# Tuning a nanobody against Leucine-responsive regulatory protein

Our target is Leucine-responsive regulatory protein: MKTVSAVELDGTDRKMLRLLQQDGRMTNADLARQVALSESACLRRLRALEAAGVVDHYAAVISERAVGLPISVFVTVTLSSQSEAVLTAFEQAVAAAPEVMECYLMTGGADYLLRLVVRDVDDLERVHAKTLTRLPGVHRVSSSVAMRSVVKRGALPV

We start from this nanobody: QWQLVESGGGLVQAGGSLRLSCTASGFTISDKNFGWYRQTAGNEREWVAFIDKDGGAIYADSVKGRFTISRDNAKNTVYLQMNSLKPEDTAVYYCATFKRGYGYSVSWGQGTPVTVSS

In silico complex, binder last:
């Protein structure tokens, strides 16, 4: 969610964000040096960006292939009902399914679009049969396996 | 720290009943939605029932008519009444709620085992 009084980002803020998106573990001293600020000024700016929600959170990005989850599956789901209770129940259950990396409420023909990660095609069959069809309110499920990942960026163009 | 503690599981014969409890600490449940889930060995957790903050409930087809989810906000507790139990209901039962933030933070309890003998 973006606030009505969105933070105005100057060139220094943008450079800080670019650097942090490449190395979120960089020290405040290194960050300050690279943006030509004192350490105290840099820290104040960073804390302001964090407080405003521009820096949402910090996390490591893990290679899906390296941990044995190389296959992405895109799933469209149509629910049997549009009631708020069913939507909320579906969304909570999806949040509890660790194979689901992303889930979006969609406009158009399908209600939700999910991206799953699985070990292999046999694993997809298991997830489809034992997880996806057992989610609250599911009427129809359609799965498409990604043949290759072409672009998957973590860094926003600031 | 948000914590959920399930209790009430045990051994019961087919056709019997159990009432599971999920007690929350570190937060109040009045504005939260809850789900019950179950997991058998070697399988993924399966959704069982859901209750919204206003008491609206929905159920998996496999338990409709047999299970009832309810909440008591004053006791900070969510319940699952399980009637007409079948051997297929044997599982570890978990309650869960959605923790706001990055959209995917689910708070789980430790689980309570239920065994239904034939």
């Amino acid at each position: 969610m973006k606030t009505v009084s969105a933070v105005e980002l100057d060139g220094t803020d943008r450079k800080m964000l670019r650097l942090l998106q490449q190395d979120g573990r960089m020290t405040n001293a290194d960050l300050a040096r690279q943006v030509a600020l004192s350490e105290s000024a840099c820290l104040r700016r960073l804390r302001a960006l964090e407080a405003a929600g521009v820096v949402d959170h910090y996390a490591a990005v893990i290679s899906e292939r390296a941990v044995g989850l190389p296959i992405s599956v895109f799933v469209t789901v149509t629910l049997s009902s549009q009631s708020e209770a069913v939507l909320t129940a579906f969304e909570q259950a999806v949040a509890a399914a660790p194979e689901v990396m992303e889930c979006y409420l969609m406009t158009g023909g399908a209600d939700y679009l999910l991206r799953l990660v699985v070990r292999d095609v046999d694993d997809l069959e298991r997830v489809h049969a034992k997880t996806l069809t057992r989610l609250p309110g599911v009427h129809r499920v359609s799965s498409s396996v990604a043949m290759r990942s072409v672009v998957k960026r973590g860094a926003l163009p600031v | 720290q948000w914590q959920l503690v399930e209790s009430g599981g045990g051994l019961v014969q087919a056709g019997g009943s159990l009432r599971l409890s999920c007690t929350a600490s570190g937060f109040t449940i009045s504005d939260k939605n809850f789900g019950w889930y179950r997991q058998t060995a070697g399988n993924e957790r399966e959704w069982v029932a859901f209750i919204d903050k206003d008491g609206g409930a929905i159920y998996a087809d496999s338990v409709k008519g047999r299970f009832t989810i309810s909440r008591d906000n004053a006791k900070n507790t969510v319940y699952l009444q399980m009637n007409s139990l079948k051997p297929e209901d044997t599982a570890v039962y978990y309650c869960a709620t959605f923790k706001r933030g990055y959209g995917y933070s689910v708070s789980w309890g430790q689980g309570t085992p239920v065994t239904v003998s034939s």

Every structure and binding effect here is a computed estimate that experiments would still have to confirm.

## The CDR2 and CDR3 edges

We begin with G56A and Y104W, numbering sequentially along each chain, and get a predicted gain. Neither original residue has a steady partner. Now A56 in CDR2 grazes target A85, while W104 in CDR3 brushes target Q92 and A95. Binder N33 and V106 gain packing against target Q92 and A96, respectively, although binder Y37 loses target A93 and binder A96 loses its backbone hydrogen bond to Q92. Extra nonpolar surface may help, but we cannot divide the credit. Both mutations go into the parent, our best design so far.

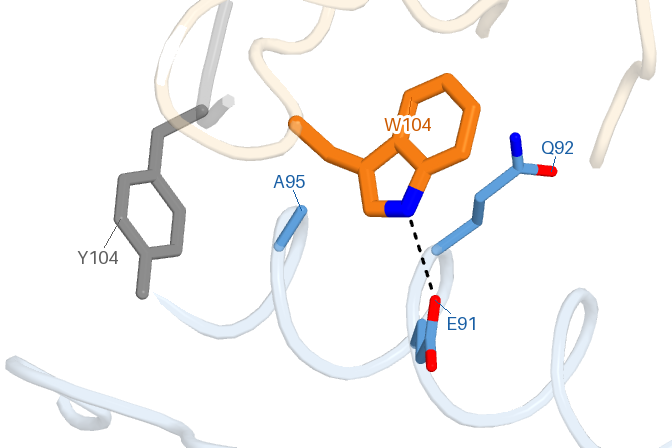
Y104W near target E91, Q92 and A95, with the old binder overlaid on the new pose, the old side chain gray, the new one orange and target residues blue. These views use one predicted model apiece and draw its polar contacts as dashes; some don't hold up in repeat predictions, and the text doesn't count them.

Next come A56F and F98A, which leave the prediction essentially unchanged. F56 rests more fully on target A85, and alanine at 98 still reaches target Q92. The backbone hydrogen bond from binder A96 returns as N33 loses its packing on Q92, so the changes may offset each other. We keep the parent.

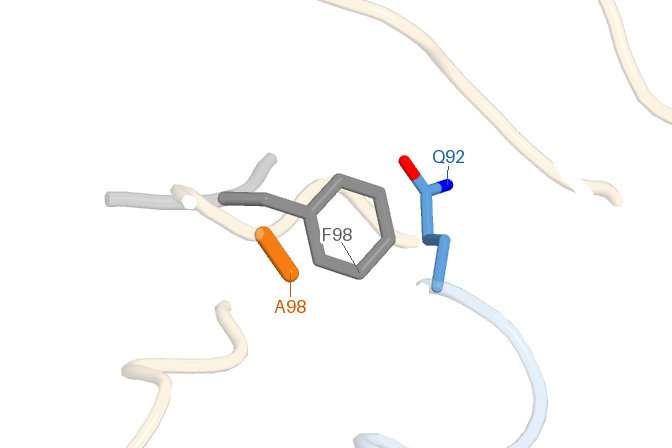
F98A beside target Q92.

## CDR2 and the helix from A85 to Q92

Pairing N33Q with F50I gives a large predicted loss. In the parent, N33 hydrogen-bonds to target Q92, and F50 lies against target T88, A89 and Q92. The variant cannot be placed reliably, so we can only infer that a longer amide, the loss of the flat ring, or both spoil the fit.

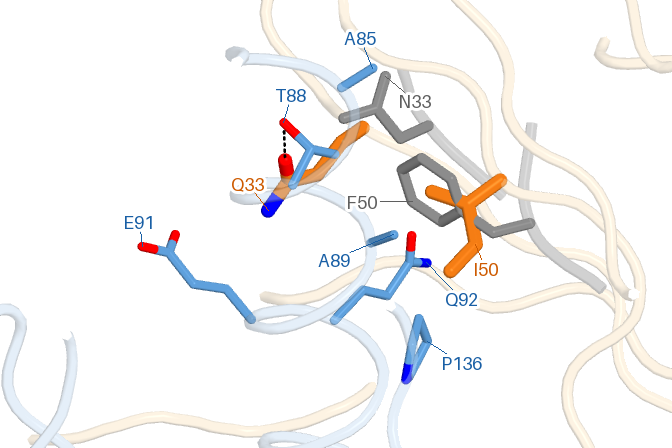
F50I and N33Q with target residues including T88, A89 and Q92.

What about D52W with W104N? This design underperforms badly in silico. The parent's D52 just reaches target A85, and W104 lightly meets target Q92 and A95. Crowding at 52 or lost aromatic surface at 104 could be responsible, but we have no trustworthy pose to check.

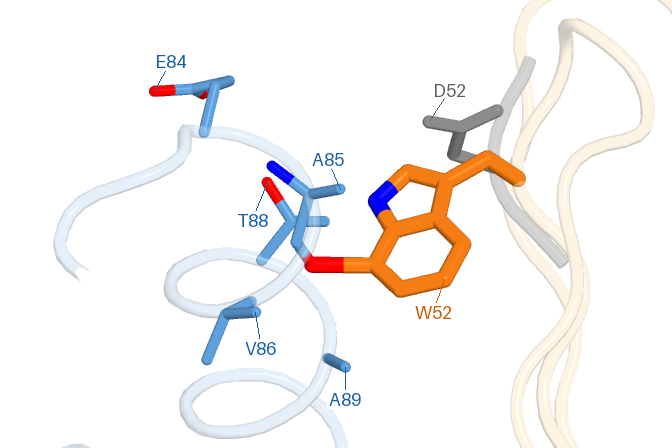
D52W near target E84, A85, V86, T88 and A89.

The calculation strongly disfavors our next pair, F50Y and V106F. One adds a hydroxyl to the ring lying on the target helix; the other enlarges a valine that sits against target A95 and A96. Either could overfill a close contact, though the variant's placement is too uncertain to tell.

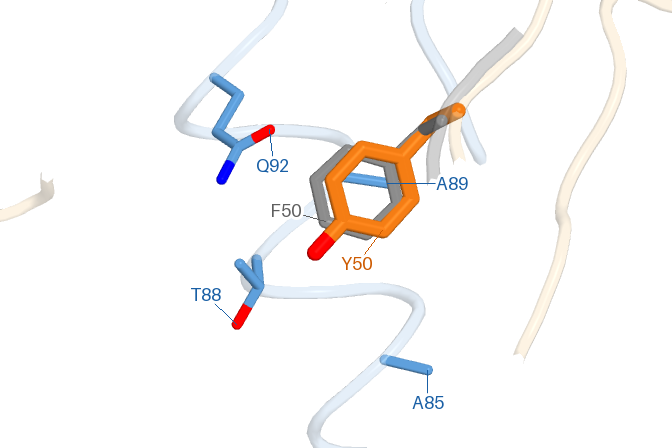
F50Y beside target A85, T88, A89 and Q92.

F50V with F98Y is computed to be highly unfavorable. Valine probably cannot span the stretch of helix that F50 covers, while tyrosine adds a polar group to the ring touching target Q92. No dependable pose emerges.

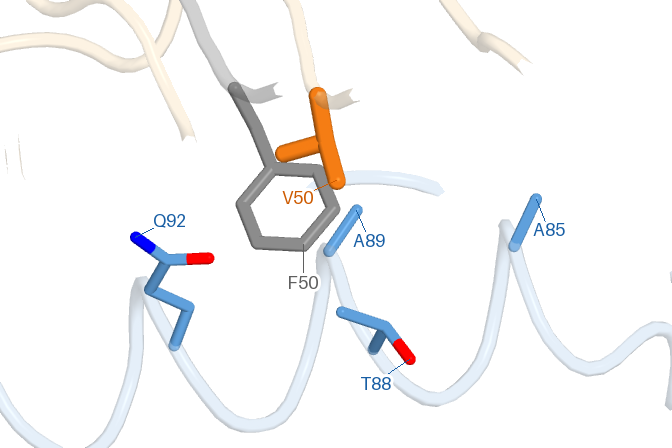
F50V with target A85, T88, A89 and Q92.

## Around target Q92

Now take F98L and Y102G, which come out level with the parent in silico. Leucine keeps the contact with target Q92, suggesting that it needs no aromatic ring, and position 102 has no steady partner before or after. Binder Y37 regains target A93 and binder A96 regains its backbone bond to Q92, while N33 loses packing there. The parent stays.

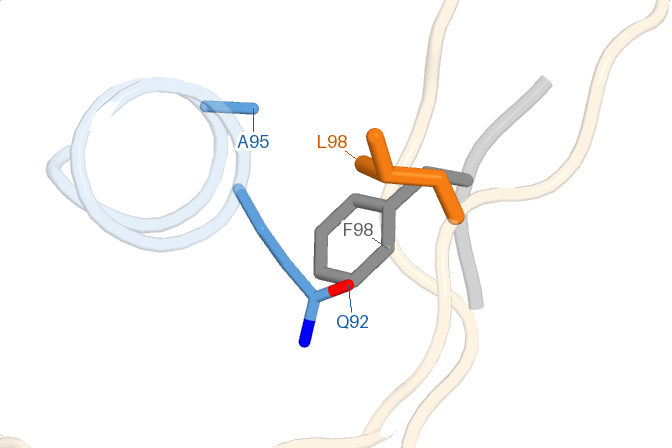
F98L near target Q92 and A95.

With F50R and F98S, we see a large predicted loss. Both phenylalanines lean on the target helix in the parent, and their replacements yield no credible complex. A flexible, charged arginine is plausibly a poor match for the methyl groups of target T88 and A89, though the serine may also contribute.

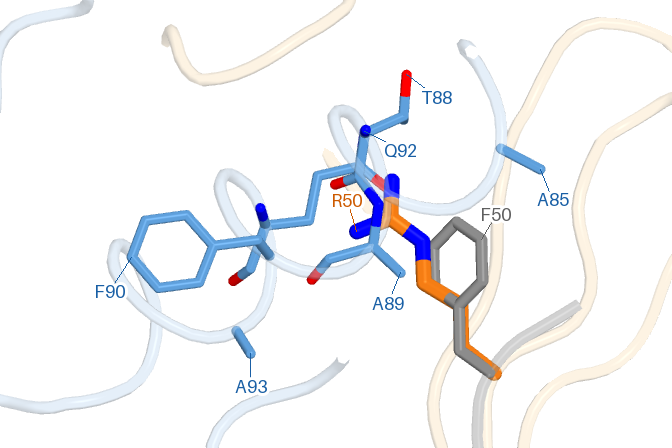
F50R overlaid on the parent's pose, with target residues including T88, A89 and Q92.

Two asparagines, F50N and I58N, are heavily disfavored by the calculation. The parent's I58 touches target V86, extending the hydrophobic patch beside F50. Small polar amides would presumably cover it poorly, and the design finds no convincing position on the target.

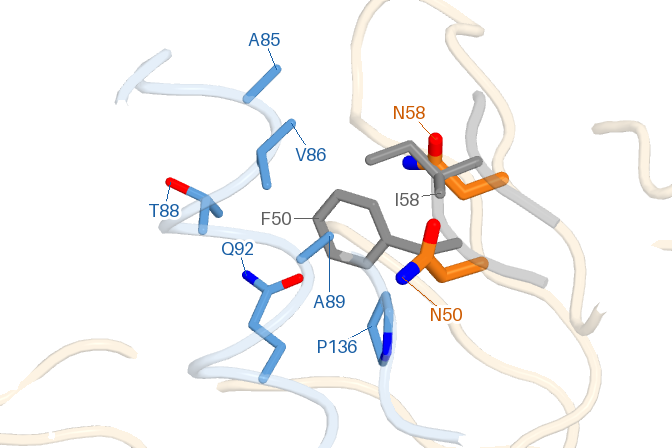
F50N and I58N with target residues including A85, V86, T88 and A89.

Then we try N33D and G101R, and this design outperforms the parent in silico. D33 hydrogen-bonds to and packs against target Q92 just as asparagine does, and R101, like the glycine, has no steady partner. A carboxylate may accept the glutamine's hydrogen bond better, but the contacts themselves do not explain the gain. We carry both mutations forward.

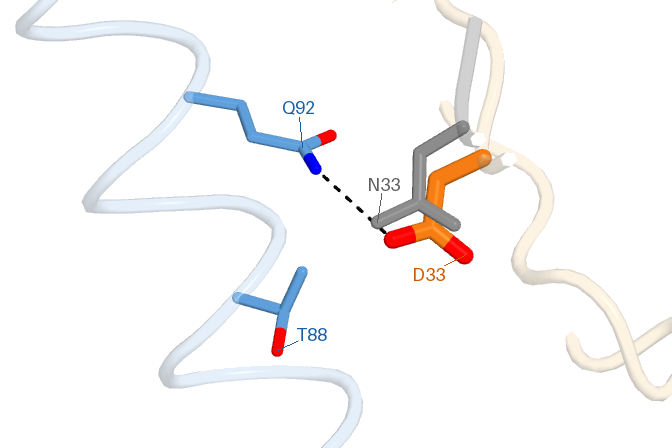
N33D beside target T88 and Q92.

## The surface from A85 to A95

On this new parent, D52F with F98Y is computed to be very unfavorable. Where aspartate only grazes target A85, F52 presses on A85 and T88, and Y98 keeps the contact with target Q92. Binder F50 trades T88 for Q92, D33 loses packing on Q92, and I58 leaves A85, while R101 reaches target M1. The new ring at 52 may be displacing its neighbors.

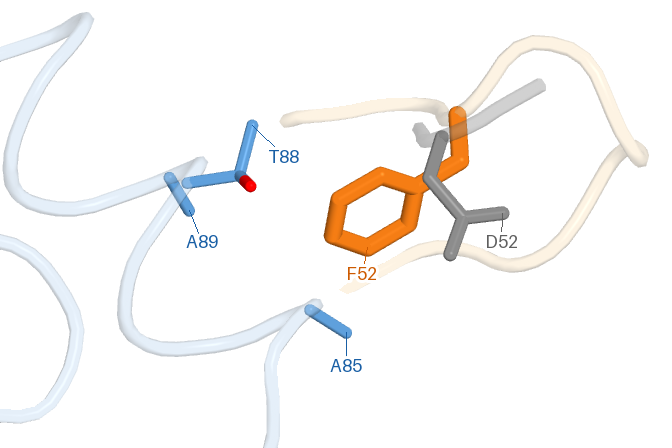
D52F near target A85, T88 and A89.

A56Y and F98W together bring a steep predicted loss. Y56 makes fuller contact with target A85 than alanine does, and W98 keeps the packing on target Q92 while adding a hydrogen bond to its backbone. Yet the binder shifts, and its V106 loses target A95. Perhaps the added bulk fits only at the expense of the overall seating.

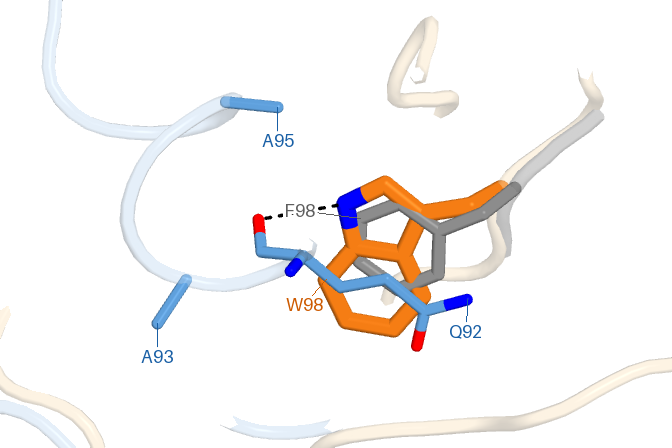
F98W with target Q92, A93 and A95.

Combine F50L with W104T, and the design underperforms by a wide margin in silico. In this parent, F50 covers target T88 and A89, while W104 hydrogen-bonds to target E91 and lies against E91 and Q92. The smaller replacements probably cannot do those jobs, though there is no reliable structure to inspect.

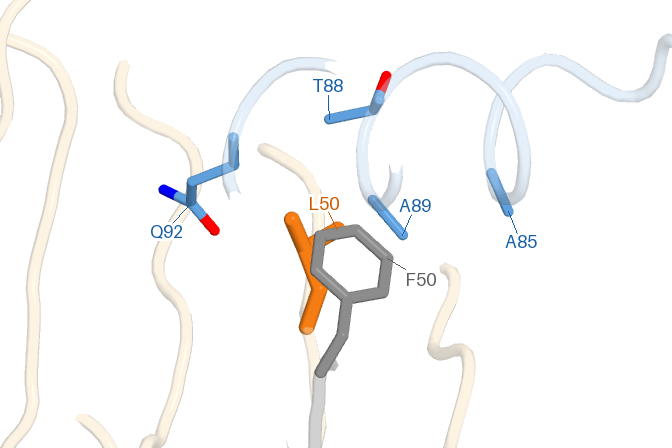
F50L beside target A85, T88, A89 and Q92.

## The loops at the rim

K32Y with I58V is computed to be neutral. Neither residue at 32 engages the target steadily. Valine keeps isoleucine's contacts with target A85 and V86 and adds A89; binder F50 picks up A85, and Y102 meets target K2. The extra contacts bring no predicted advantage, so the parent stands.

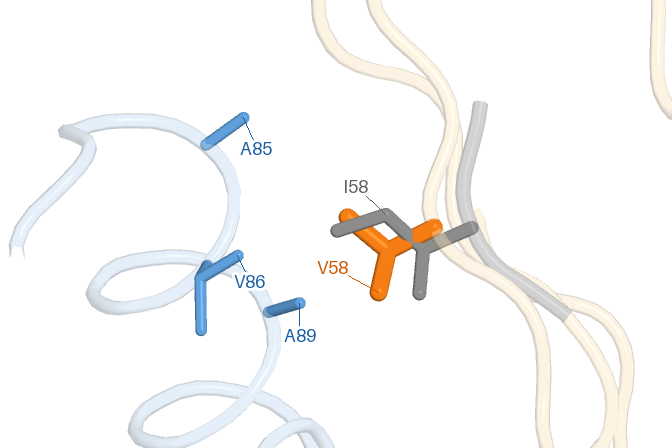
I58V near target A85, V86 and A89.

Next, D52S and Y102G are favored by the calculation. Serine gives up aspartate's light touch on target A85, and position 102 remains without a steady partner. Binder F50 now extends onto A85, while V106 loses target A95. A smaller residue at 52 may leave F50 more room, which fits the losses with tryptophan and phenylalanine there, but no design tests it alone. Both mutations are kept.

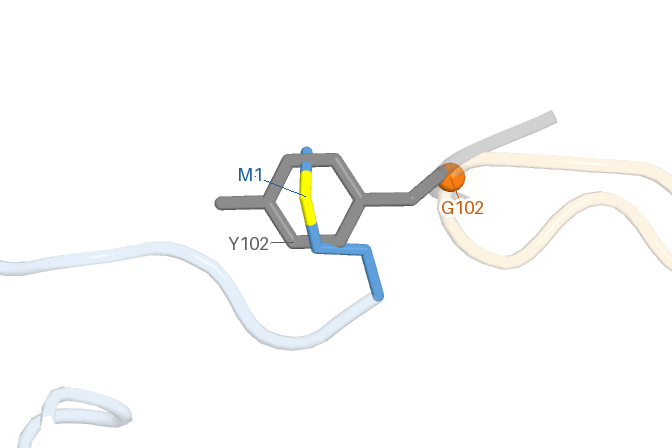
Y102G with target M1.

Making R100S and W104F on that parent produces a predicted loss. Serine drops arginine's glancing contact with target E91. Phenylalanine lacks the indole NH that lets W104 donate a hydrogen bond to E91, and it merely brushes target A95. Binder D33 swaps its side-chain contacts with target Q92 for a backbone hydrogen bond and packing on T88, and binder G35 also bonds to Q92 through the backbone. Letting go of E91 is a plausible cost, and we keep neither mutation.

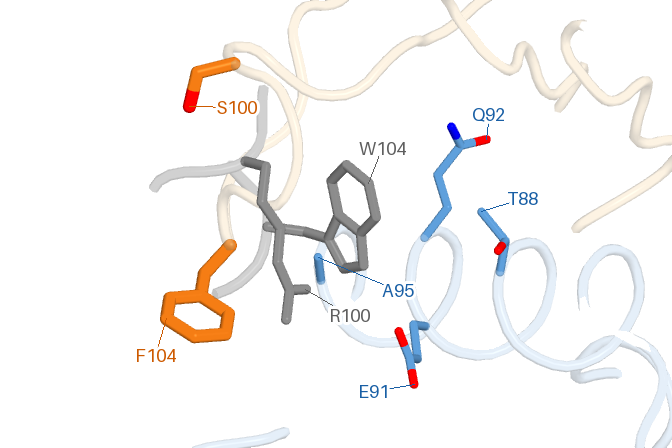
W104F and R100S near target T88, E91, Q92 and A95.

## The whole interface

Our best design carries N33D, D52S, G56A, G101R, Y102G and Y104W. It shows a large predicted gain over the start, with moderate confidence in the modelled interface.

Here is its sequence: QWQLVESGGGLVQAGGSLRLSCTASGFTISDKDFGWYRQTAGNEREWVAFISKDGAAIYADSVKGRFTISRDNAKNTVYLQMNSLKPEDTAVYYCATFKRRGGWSVSWGQGTPVTVSS

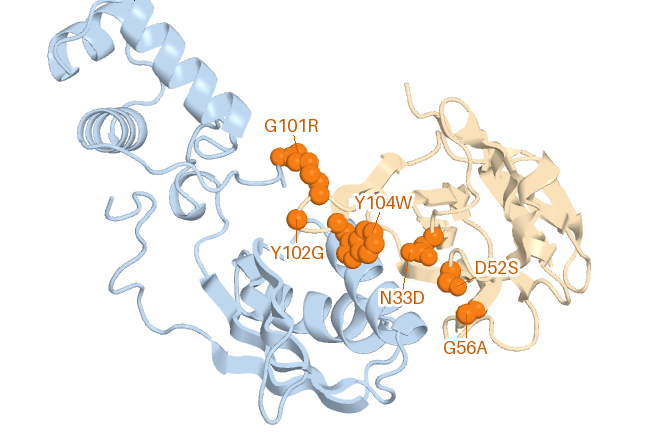
The final complex, with the target pale blue, the binder pale orange and side chains that differ from the start as orange spheres.

So what does this target want? The predictions favor phenylalanine at binder position 50, against target A85, T88 and A89, with a branched hydrophobic residue at 58 beside target V86. They favor a short hydrogen-bond acceptor at 33 for target Q92, and tryptophan at 104 for both packing and a hydrogen bond to target E91. Position 98 appears more tolerant, accepting phenylalanine, leucine or alanine.

The framework contributes too, although we never mutate it. Binder Y37 and W108 cover target A96, binder W47 meets target P136, and binder E44 and E46 form salt bridges with target R126 and R134.

The predictions argue against replacing F50 or W104, putting a large aromatic at 52, or enlarging 98 beyond phenylalanine. Because every mutation comes with a partner, these preferences are inferred from patterns across designs.